The starting design is a nanobody modelled against a bacterial (2Fe-2S) ferredoxin domain-containing protein. It sits on a mostly helical face of the target, using its CDR loops and part of its framework.

Target sequence: MTNDELKQIAESVGIPKAQRHIFLCCDESKAKCCSPETSREAWEYLKARLDELGLVGAGAILRSKSFCLRICAGGPIAVVYPEGAWYHSCTPPVLERIIQEHLRHGTLVREFLFAVRPLQPQPPEDACEIGGSKPPEGFTEPIK

Starting nanobody: EVQLVESGGGLVQAGGSLRLSCVASGINAKLDNAAWYRQPPGNERDWVATIVKKQTEYADSVKGRFTVSRDNAKNTLYLQMNSLEPEDTATYYCWDFDNNIWGQGTLVTVSS

Folding the sequences together gives this model.
């Protein structure tokens, strides 16, 4: 398997054009955030709907089934990047709103949103204070 | 090609009821996956309810008062609204998720 063969695979699944990536908690081994059946139903709905709407591959949306996302209640739990938007209660009706409003149009689904944390560094409010804590090197520079 | 038309809006007193309809027409018109939204005067559009297959979800502000249902034979989505409050005053829209189209809206006015 060469780098060029891997790049062709990445192109076929839409990695170079990806605009958003949804991770959905589907931990069938432990029922911490919700029942395993509820998690499996949510994942199957998400996978099927993104395919039906043409949003995977050339459609610029990546999806991943994840084990525990460390939120042990209120599941199914999802997070969408790059916004870092965390959603609770991600049953099929909620996932459809996330697909249509957030994944397609960039509008956060506020009724089910419980946290927002982009992973890009932000300028810290106290980074310029004399004697204050400064972030580690690299937190204030964009990741290229 | 697919069009959505909402109807059933009007003026109603607080505590009253209305049933809204959203009819899909055109080739391949369906309402398998759809939602109701509303836009109060001077405000942004708010989510009301979603139906996907047999599963529904409602905004907290309408739970217990509103019920969404679908008649597949008529390609029609319904919103039964009970115990209406003045805060329910809005233009109500349906959104067909599969065709990514909205209706033109129907106005509901709830008076005190």
């Amino acid at each position: 398997m060469t780098n060029d063969e891997l790049k062709q695979i990445a192109e076929s699944v839409g990695i170079p054009k990806a605009q958003r990536h949804i991770f959905l908690c589907c931990d069938e081994s432990k029922a911490k955030c919700c029942s395993p059946e509820t998690s499996r139903e949510a994942w199957e709905y998400l996978k099927a709907r993104l395919d039906e709407l043409g949003l995977v591959g050339a459609g610029a949306i990546l999806r991943s089934k994840s084990f525990c996302l460390r939120i042990c209640a209120g599941g199914p739990i999802a997070v969408v990047y790059p916004e870092g938007a965390w959603y609770h209660s991600c049953t099929p009706p909620v996932l459809e709103r996330i697909i249509q409003e957030h994944l397609r149009h960039g509008t956060l689904v506020r009724e089910f949103l419980f946290a927002v944390r982009p992973l890009q560094p932000q300028p810290p409010e106290d980074a310029c204070e004399i004697g204050g804590s400064k972030p580690p090197e690299g937190f204030t520079e964009p990741i290229k | 090609e697919v069009q959505l038309v909402e109807s059933g809006g009007g003026l109603v007193q607080a505590g009253g009821s209305l049933r809204l309809s959203c009819v899909a027409s055109g080739i391949n018109a369906k309402l398998d996956n759809a939602a109701w939204y509303r836009q109060p005067p001077g405000n942004e559009r708010d989510w009301v309810a979603t139906i996907v297959k047999k599963q529904t979800e409602y905004a907290d502000s309408v739970k217990g008062r509103f019920t969404v249902s679908r008649d597949n034979a008529k390609n029609t989505l319904y919103l039964q609204m009970n115990s209406l409050e003045p805060e329910d005053t809005a233009t109500y829209y349906c959104w067909d998720f599969d065709n990514n189209i909205w209706g033109q809206g129907t106005l509901v006015t709830v008076s005190s």

Numbering is sequential along each chain, not an antibody scheme. Nothing here has been made or measured: structures and binding outcomes alike are computed.

The binder's CDR2 gathers around target P92 and P93, with V52 also reaching target Y45 and E96. In CDR3, W95 and F97 lie against target Q100, and D98 forms a salt bridge with target R49. Framework Y37 hydrogen-bonds to target R97 and E101, while W47 covers target R97, E111 and F112. Each step mutates the binder and is compared with the reference, the best design so far.

The first step is D98→E in CDR3. Against the reference, predicted binding gives a large advantage to the reference. The aspartate pairs with target R49, whereas the glutamate variant cannot be placed reliably. The charge is unchanged, so the extra methylene probably spoils the fit.

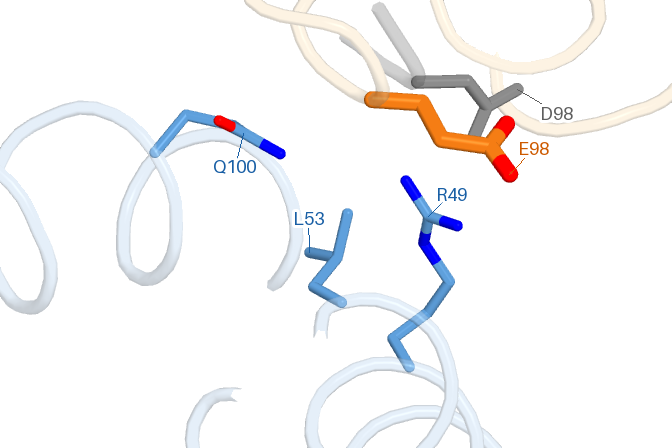
D98→E near target R49, L53 and Q100, overlaid on the earlier pose, with the old side chain gray, the new one orange and target residues blue. The close-ups each come from a single predicted structure, whose polar contacts are dashed; the text counts only contacts that most of the models share.

If T50→D with F97→T is tested, it should come out far behind the reference, going by the prediction. Binder T50 rests on target P93 and binder F97 on target E96 and Q100; with both changed, no dependable pose emerges. A charge beside proline or the loss of a broad ring could each be responsible.

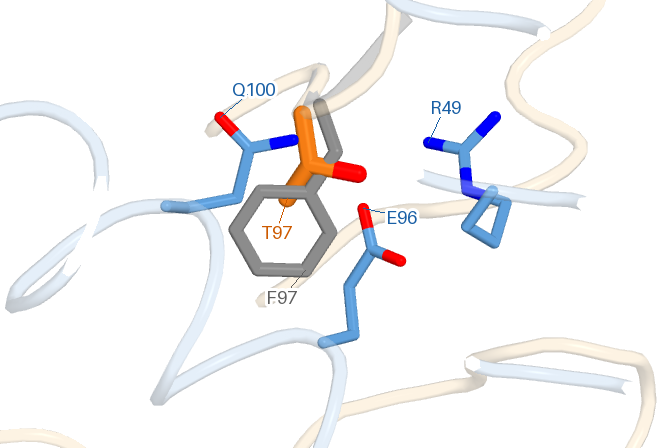
F97→T overlaid on the earlier pose, with target R49, E96 and Q100.

The combination of N33→Q and N100→R seems to hurt predicted binding badly. Binder N33 leans on target R49, and binder N100 only grazes target R104 and H105. The variant's placement is uncertain. An arginine facing target R104 could be repelled, though the glutamine may share the blame.

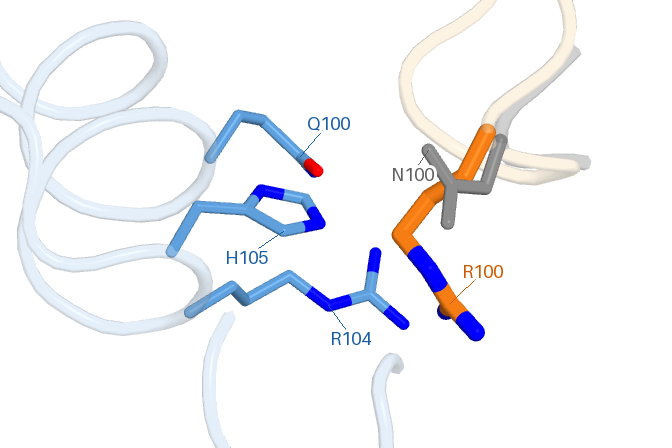
N100→R overlaid on the earlier pose, with target Q100, R104 and H105.

T56→L with D98→V, set against the reference, leaves the reference far ahead in computed binding. Binder T56 only brushes target P93, so the likelier cause is valine's inability to replace the salt bridge to target R49. The mutations are not separated, and there is no trustworthy pose to inspect.

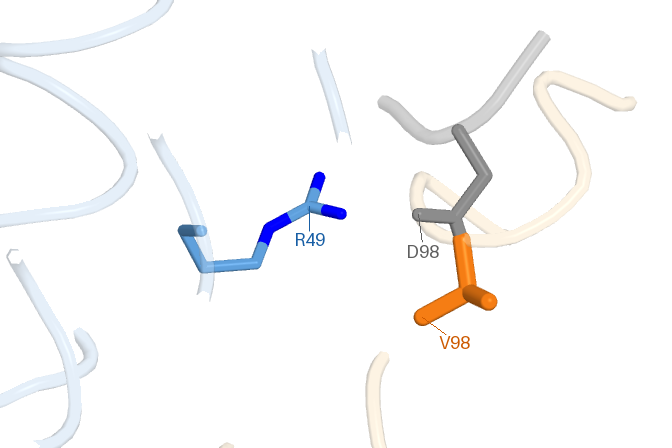
D98→V beside target R49.

If N28→G with N33→Y is tested, it is predicted to come out ahead of the reference. In CDR1, position 28 has no lasting target contact before or after. Binder N33 meets only target R49, while the tyrosine spreads across target Y45, R49 and E96, although binder Y37 loses its packing against target E101. The ring's wider coverage is a plausible explanation, but glycine could also help by changing the loop. Both mutations enter the reference.

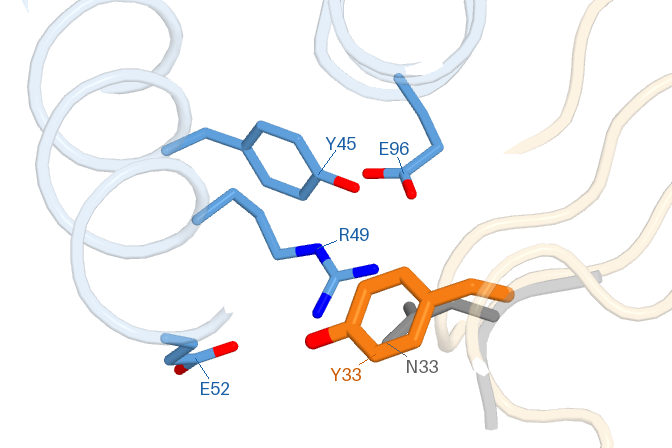
N33→Y with target Y45, R49, E52 and E96.

The D32→N change seems to help predicted binding. Neither residue at this CDR1 position stays in touch with the target, so the contacts do not explain the gain. The mutation is carried forward.

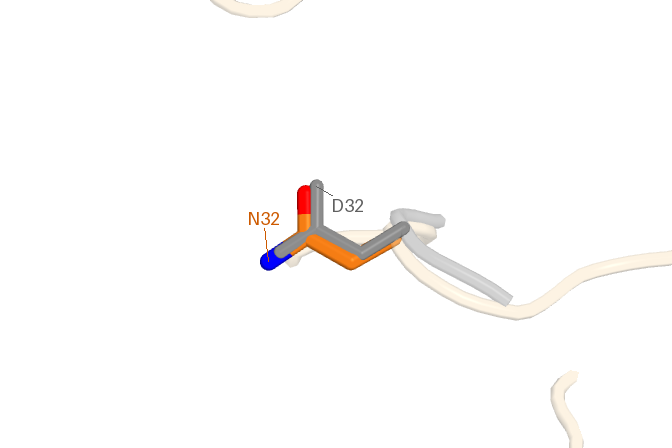
D32→N, with no target residue close enough to draw.

F97→Y with N100→D versus the reference: the predicted advantage goes to the variant. Binder Y97 keeps the phenylalanine's contacts with target E96 and Q100 and adds a hydrogen bond to the latter involving backbone. Binder N100 hardly reaches target H105, but the aspartate hydrogen-bonds to it and lies against target R104 in a salt bridge.

Elsewhere, binder W95 gains contact with target H105, and binder Y37 regains its packing on target E101 while losing its hydrogen bond to target R97. An acid suits the basic patch around target R104, though this step cannot divide the credit. Both mutations join the reference.

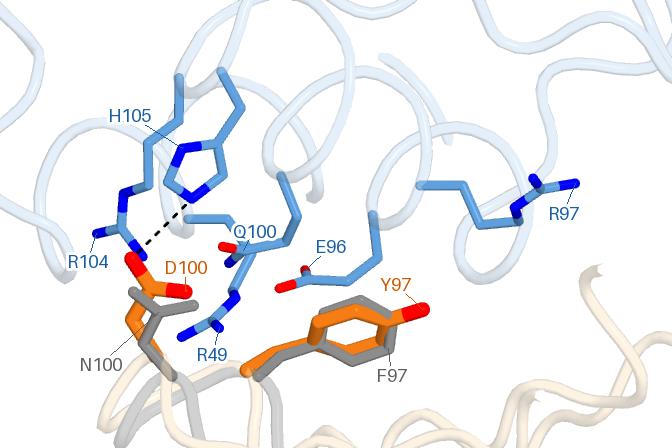
F97→Y and N100→D with target E96, Q100, R104 and H105.

Tested together, T50→S and Y97→S are expected to finish far behind the reference. Without threonine's methyl group, binder position 50 only skims target P93 and R97. Binder S97 keeps the tyrosine's contacts and adds a hydrogen bond to target E96, and binder Y33 and Y37 gain hydrogen bonds too. However, binder Y37 and W95 stop packing against target E101, and W95 leaves target H105. The new polar contacts apparently cannot make up for looser packing.

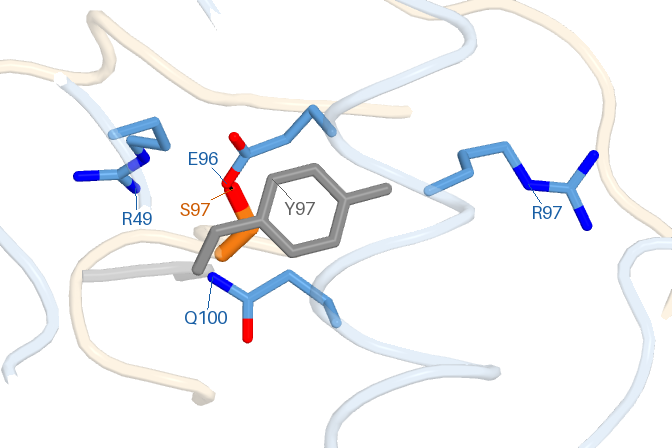
Y97→S with target R49, E96, R97 and Q100.

The pairing of T56→S and D98→N seems to do little or nothing to predicted binding. Serine grazes target P93 just as threonine does. Asparagine trades the salt bridge to target R49 for a hydrogen bond. Given the glutamate result, this suggests that a short polar side chain matters more at position 98 than charge. Neither mutation is kept.

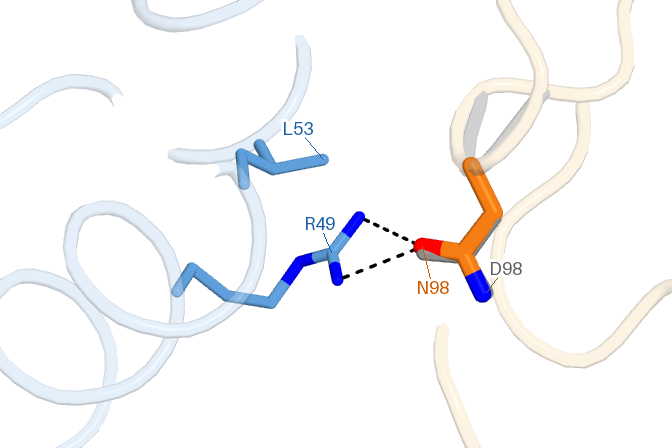
D98→N with target R49 and L53.

D100→S against the reference: computed binding favors the reference. The aspartate's links to target R104 and H105 vanish, and serine makes no stable contact in their place. Binder W95 also slips off target Q100 and E101, and binder Y37 loses packing, while binder E57 picks up target V94. This single mutation supports a role for D100 in holding CDR3 against the helix.

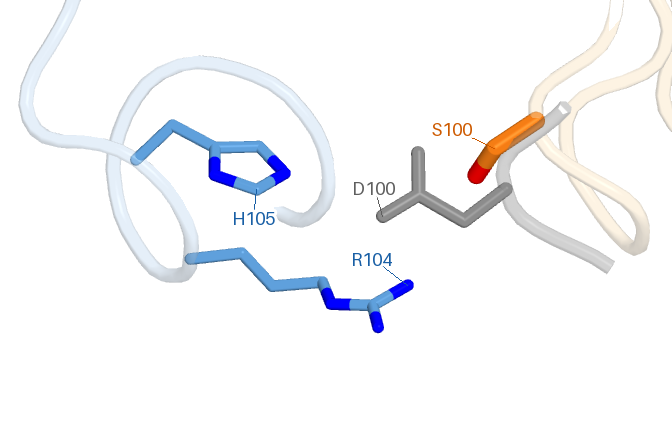
D100→S with target R104 and H105.

If Y33→Q with Y97→I is tested, the prediction puts it far behind the reference. Binder Q33 still meets target R49 and E96 but no longer Y45. Binder I97 stays against target E96 and Q100 without the backbone hydrogen bond, and binder Y37 and W95 lose packing at target E101. Aromatic rings may fill this surface better, but neither loss is isolated.

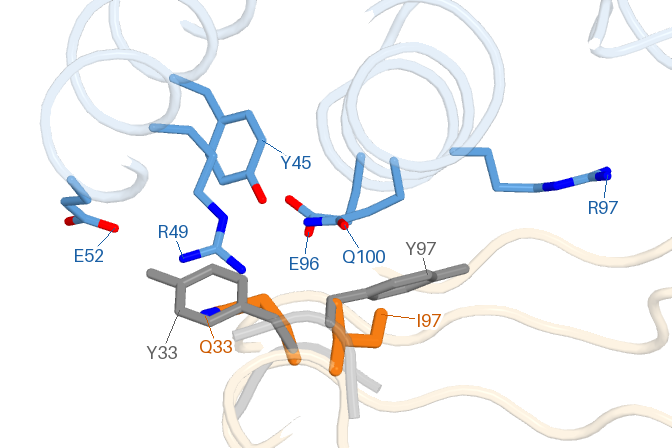
Y97→I and Y33→Q with target Y45, R49, E96 and Q100.

Combining Y97→L and D100→F appears to hurt greatly in the computed comparison. Leucine touches target E96, R97 and Q100 but loses the backbone hydrogen bond. Phenylalanine rests on target H105 and gives up the aspartate's salt bridge and hydrogen bond. Binder D98 also ends up near the like charge of target E96. Added hydrophobic contact seems a poor exchange for those polar pairings.

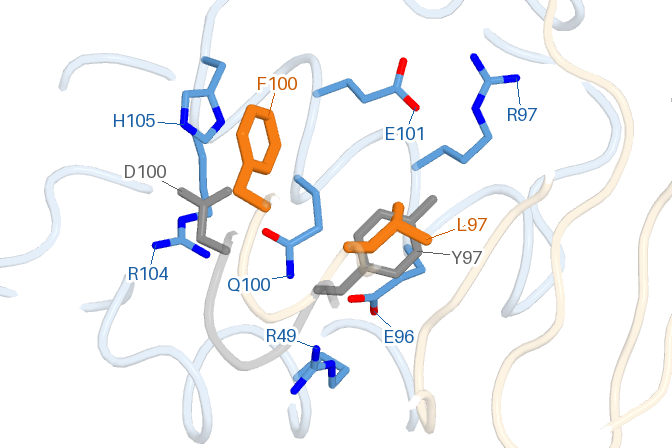
Y97→L and D100→F with target E96, R97, Q100, R104 and H105.

D100→I alone versus the reference gives the reference a large predicted advantage. Isoleucine scarcely reaches target R104 and cannot make the aspartate's polar bonds there or at target H105. As with serine, binder W95 loses target Q100 and E101. The steeper decline may reflect the cost of a branched, nonpolar group at a charged patch.

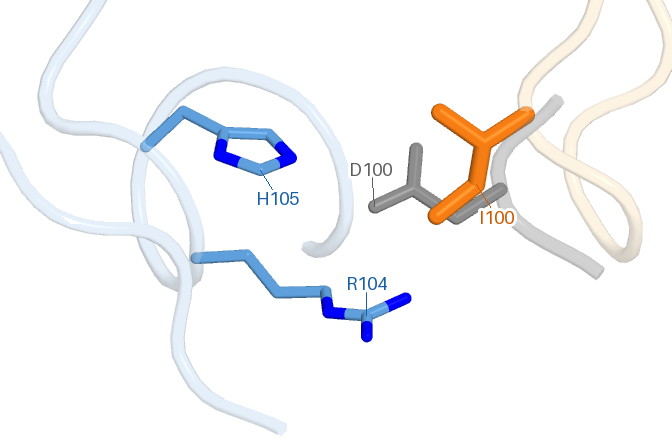
D100→I with target R104 and H105.

If V52→R is tested, its modelled binding should fall far short of the reference. This CDR2 valine nestles among target Y45, P92, P93 and E96, and with arginine the complex has no reliable arrangement. A long, charged side chain probably does not fit, even with an acidic target residue nearby.

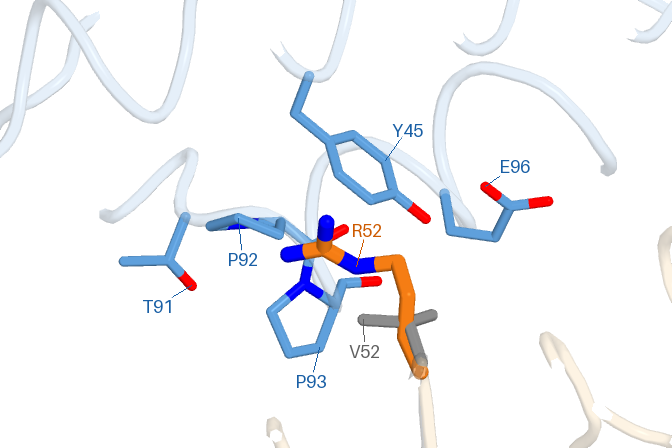
V52→R overlaid on the earlier pose, with target Y45, P92, P93 and E96.

The V52→M change looks very harmful to predicted binding. Methionine is nonpolar like valine, yet the snug contact with target Y45 and the prolines gives way to an uncertain pose. Hydrophobicity alone appears insufficient, and size and shape probably matter as well.

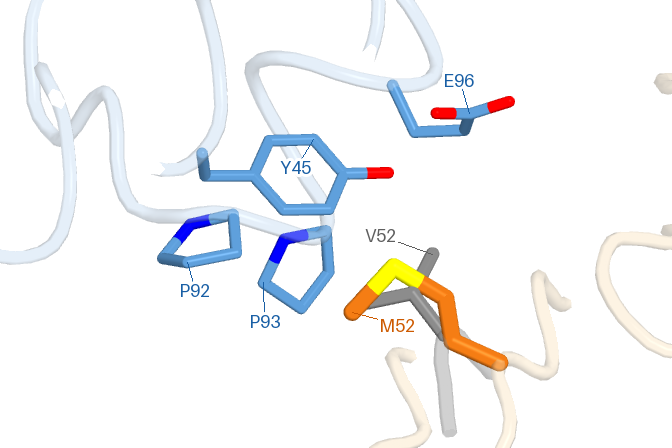
V52→M with target Y45, P92, P93 and E96.

D98→M with D100→I, compared with the reference, leaves the reference far ahead in predicted binding. The salt bridges to target R49 and R104 are both removed, and no convincing pose remains. D100→I alone is already costly but retains a pose, so the methionine likely adds to the disruption.

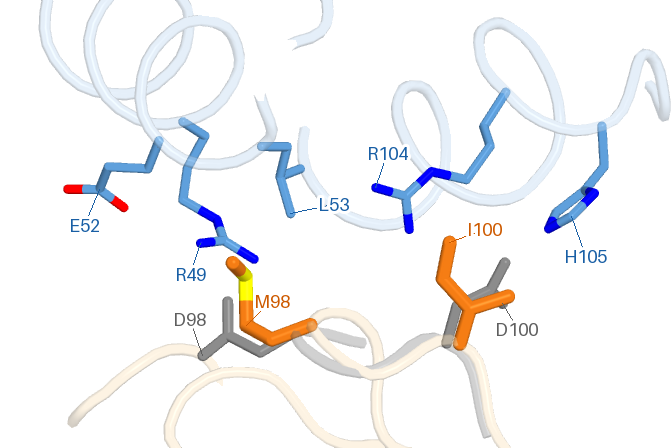
D100→I and D98→M overlaid on the earlier pose, with target R49, R104 and H105.

Put to the test, V52→T with D100→G is expected to trail the reference by a wide margin. Threonine has valine's shape but brings a hydroxyl toward the target's prolines and Y45, while glycine removes the side chain that binds target R104 and H105. The variant cannot be positioned with confidence, and either mutation could be at fault.

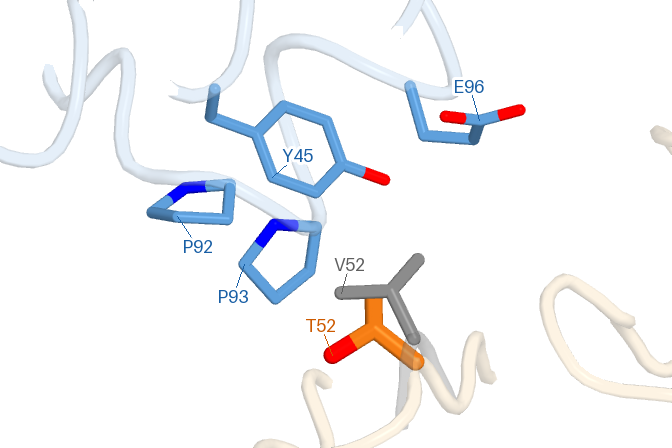
V52→T overlaid on the earlier pose, with target Y45, P92, P93 and E96.

The Q55→E change seems to make no real difference to predicted binding. Both CDR2 side chains lie against target P92 and P93, but glutamine's hydrogen bond to target E41 becomes a close approach of like charges. The preserved packing may matter more than that bond. The reference keeps Q55.

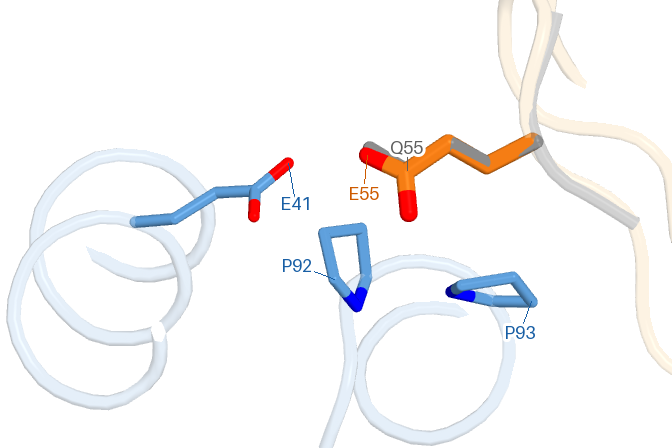
Q55→E with target E41, P92 and P93.

The best design overall carries N28→G, D32→N, N33→Y, F97→Y and N100→D. It is predicted to bind far better than the start, with a confidently modelled interface.

Final nanobody: EVQLVESGGGLVQAGGSLRLSCVASGIGAKLNYAAWYRQPPGNERDWVATIVKKQTEYADSVKGRFTVSRDNAKNTLYLQMNSLEPEDTATYYCWDYDNDIWGQGTLVTVSS

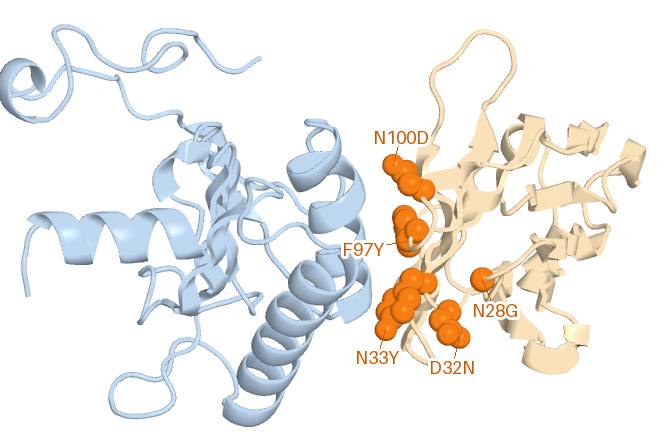
The final complex, with the target pale blue, the binder pale orange and side chains that differ from the start as orange spheres.

For this target, the predictions favor short polar side chains facing its arginines. Binder position 100 does best with aspartate against target R104 and H105. Position 98 suits aspartate against target R49, and asparagine appears tolerated. Between the target's helical side chains, they favor aromatic rings: binder Y33 over target Y45, R49 and E96, and binder Y97 over target E96 and Q100, though both are only ever changed alongside other mutations.

At the target's prolines, the favored residue is a compact, nonpolar valine at binder position 52, with T50 alongside and either glutamine or glutamate at 55. Binder Y37, W47, E57 and W95 complete the interface but are never varied. Away from the contacts, N32 is favored for reasons that remain unclear.

The predictions argue against lengthening the side chain at 52 or 98, placing nonpolar residues opposite target R49 or R104, and giving up the rings at 33 and 97.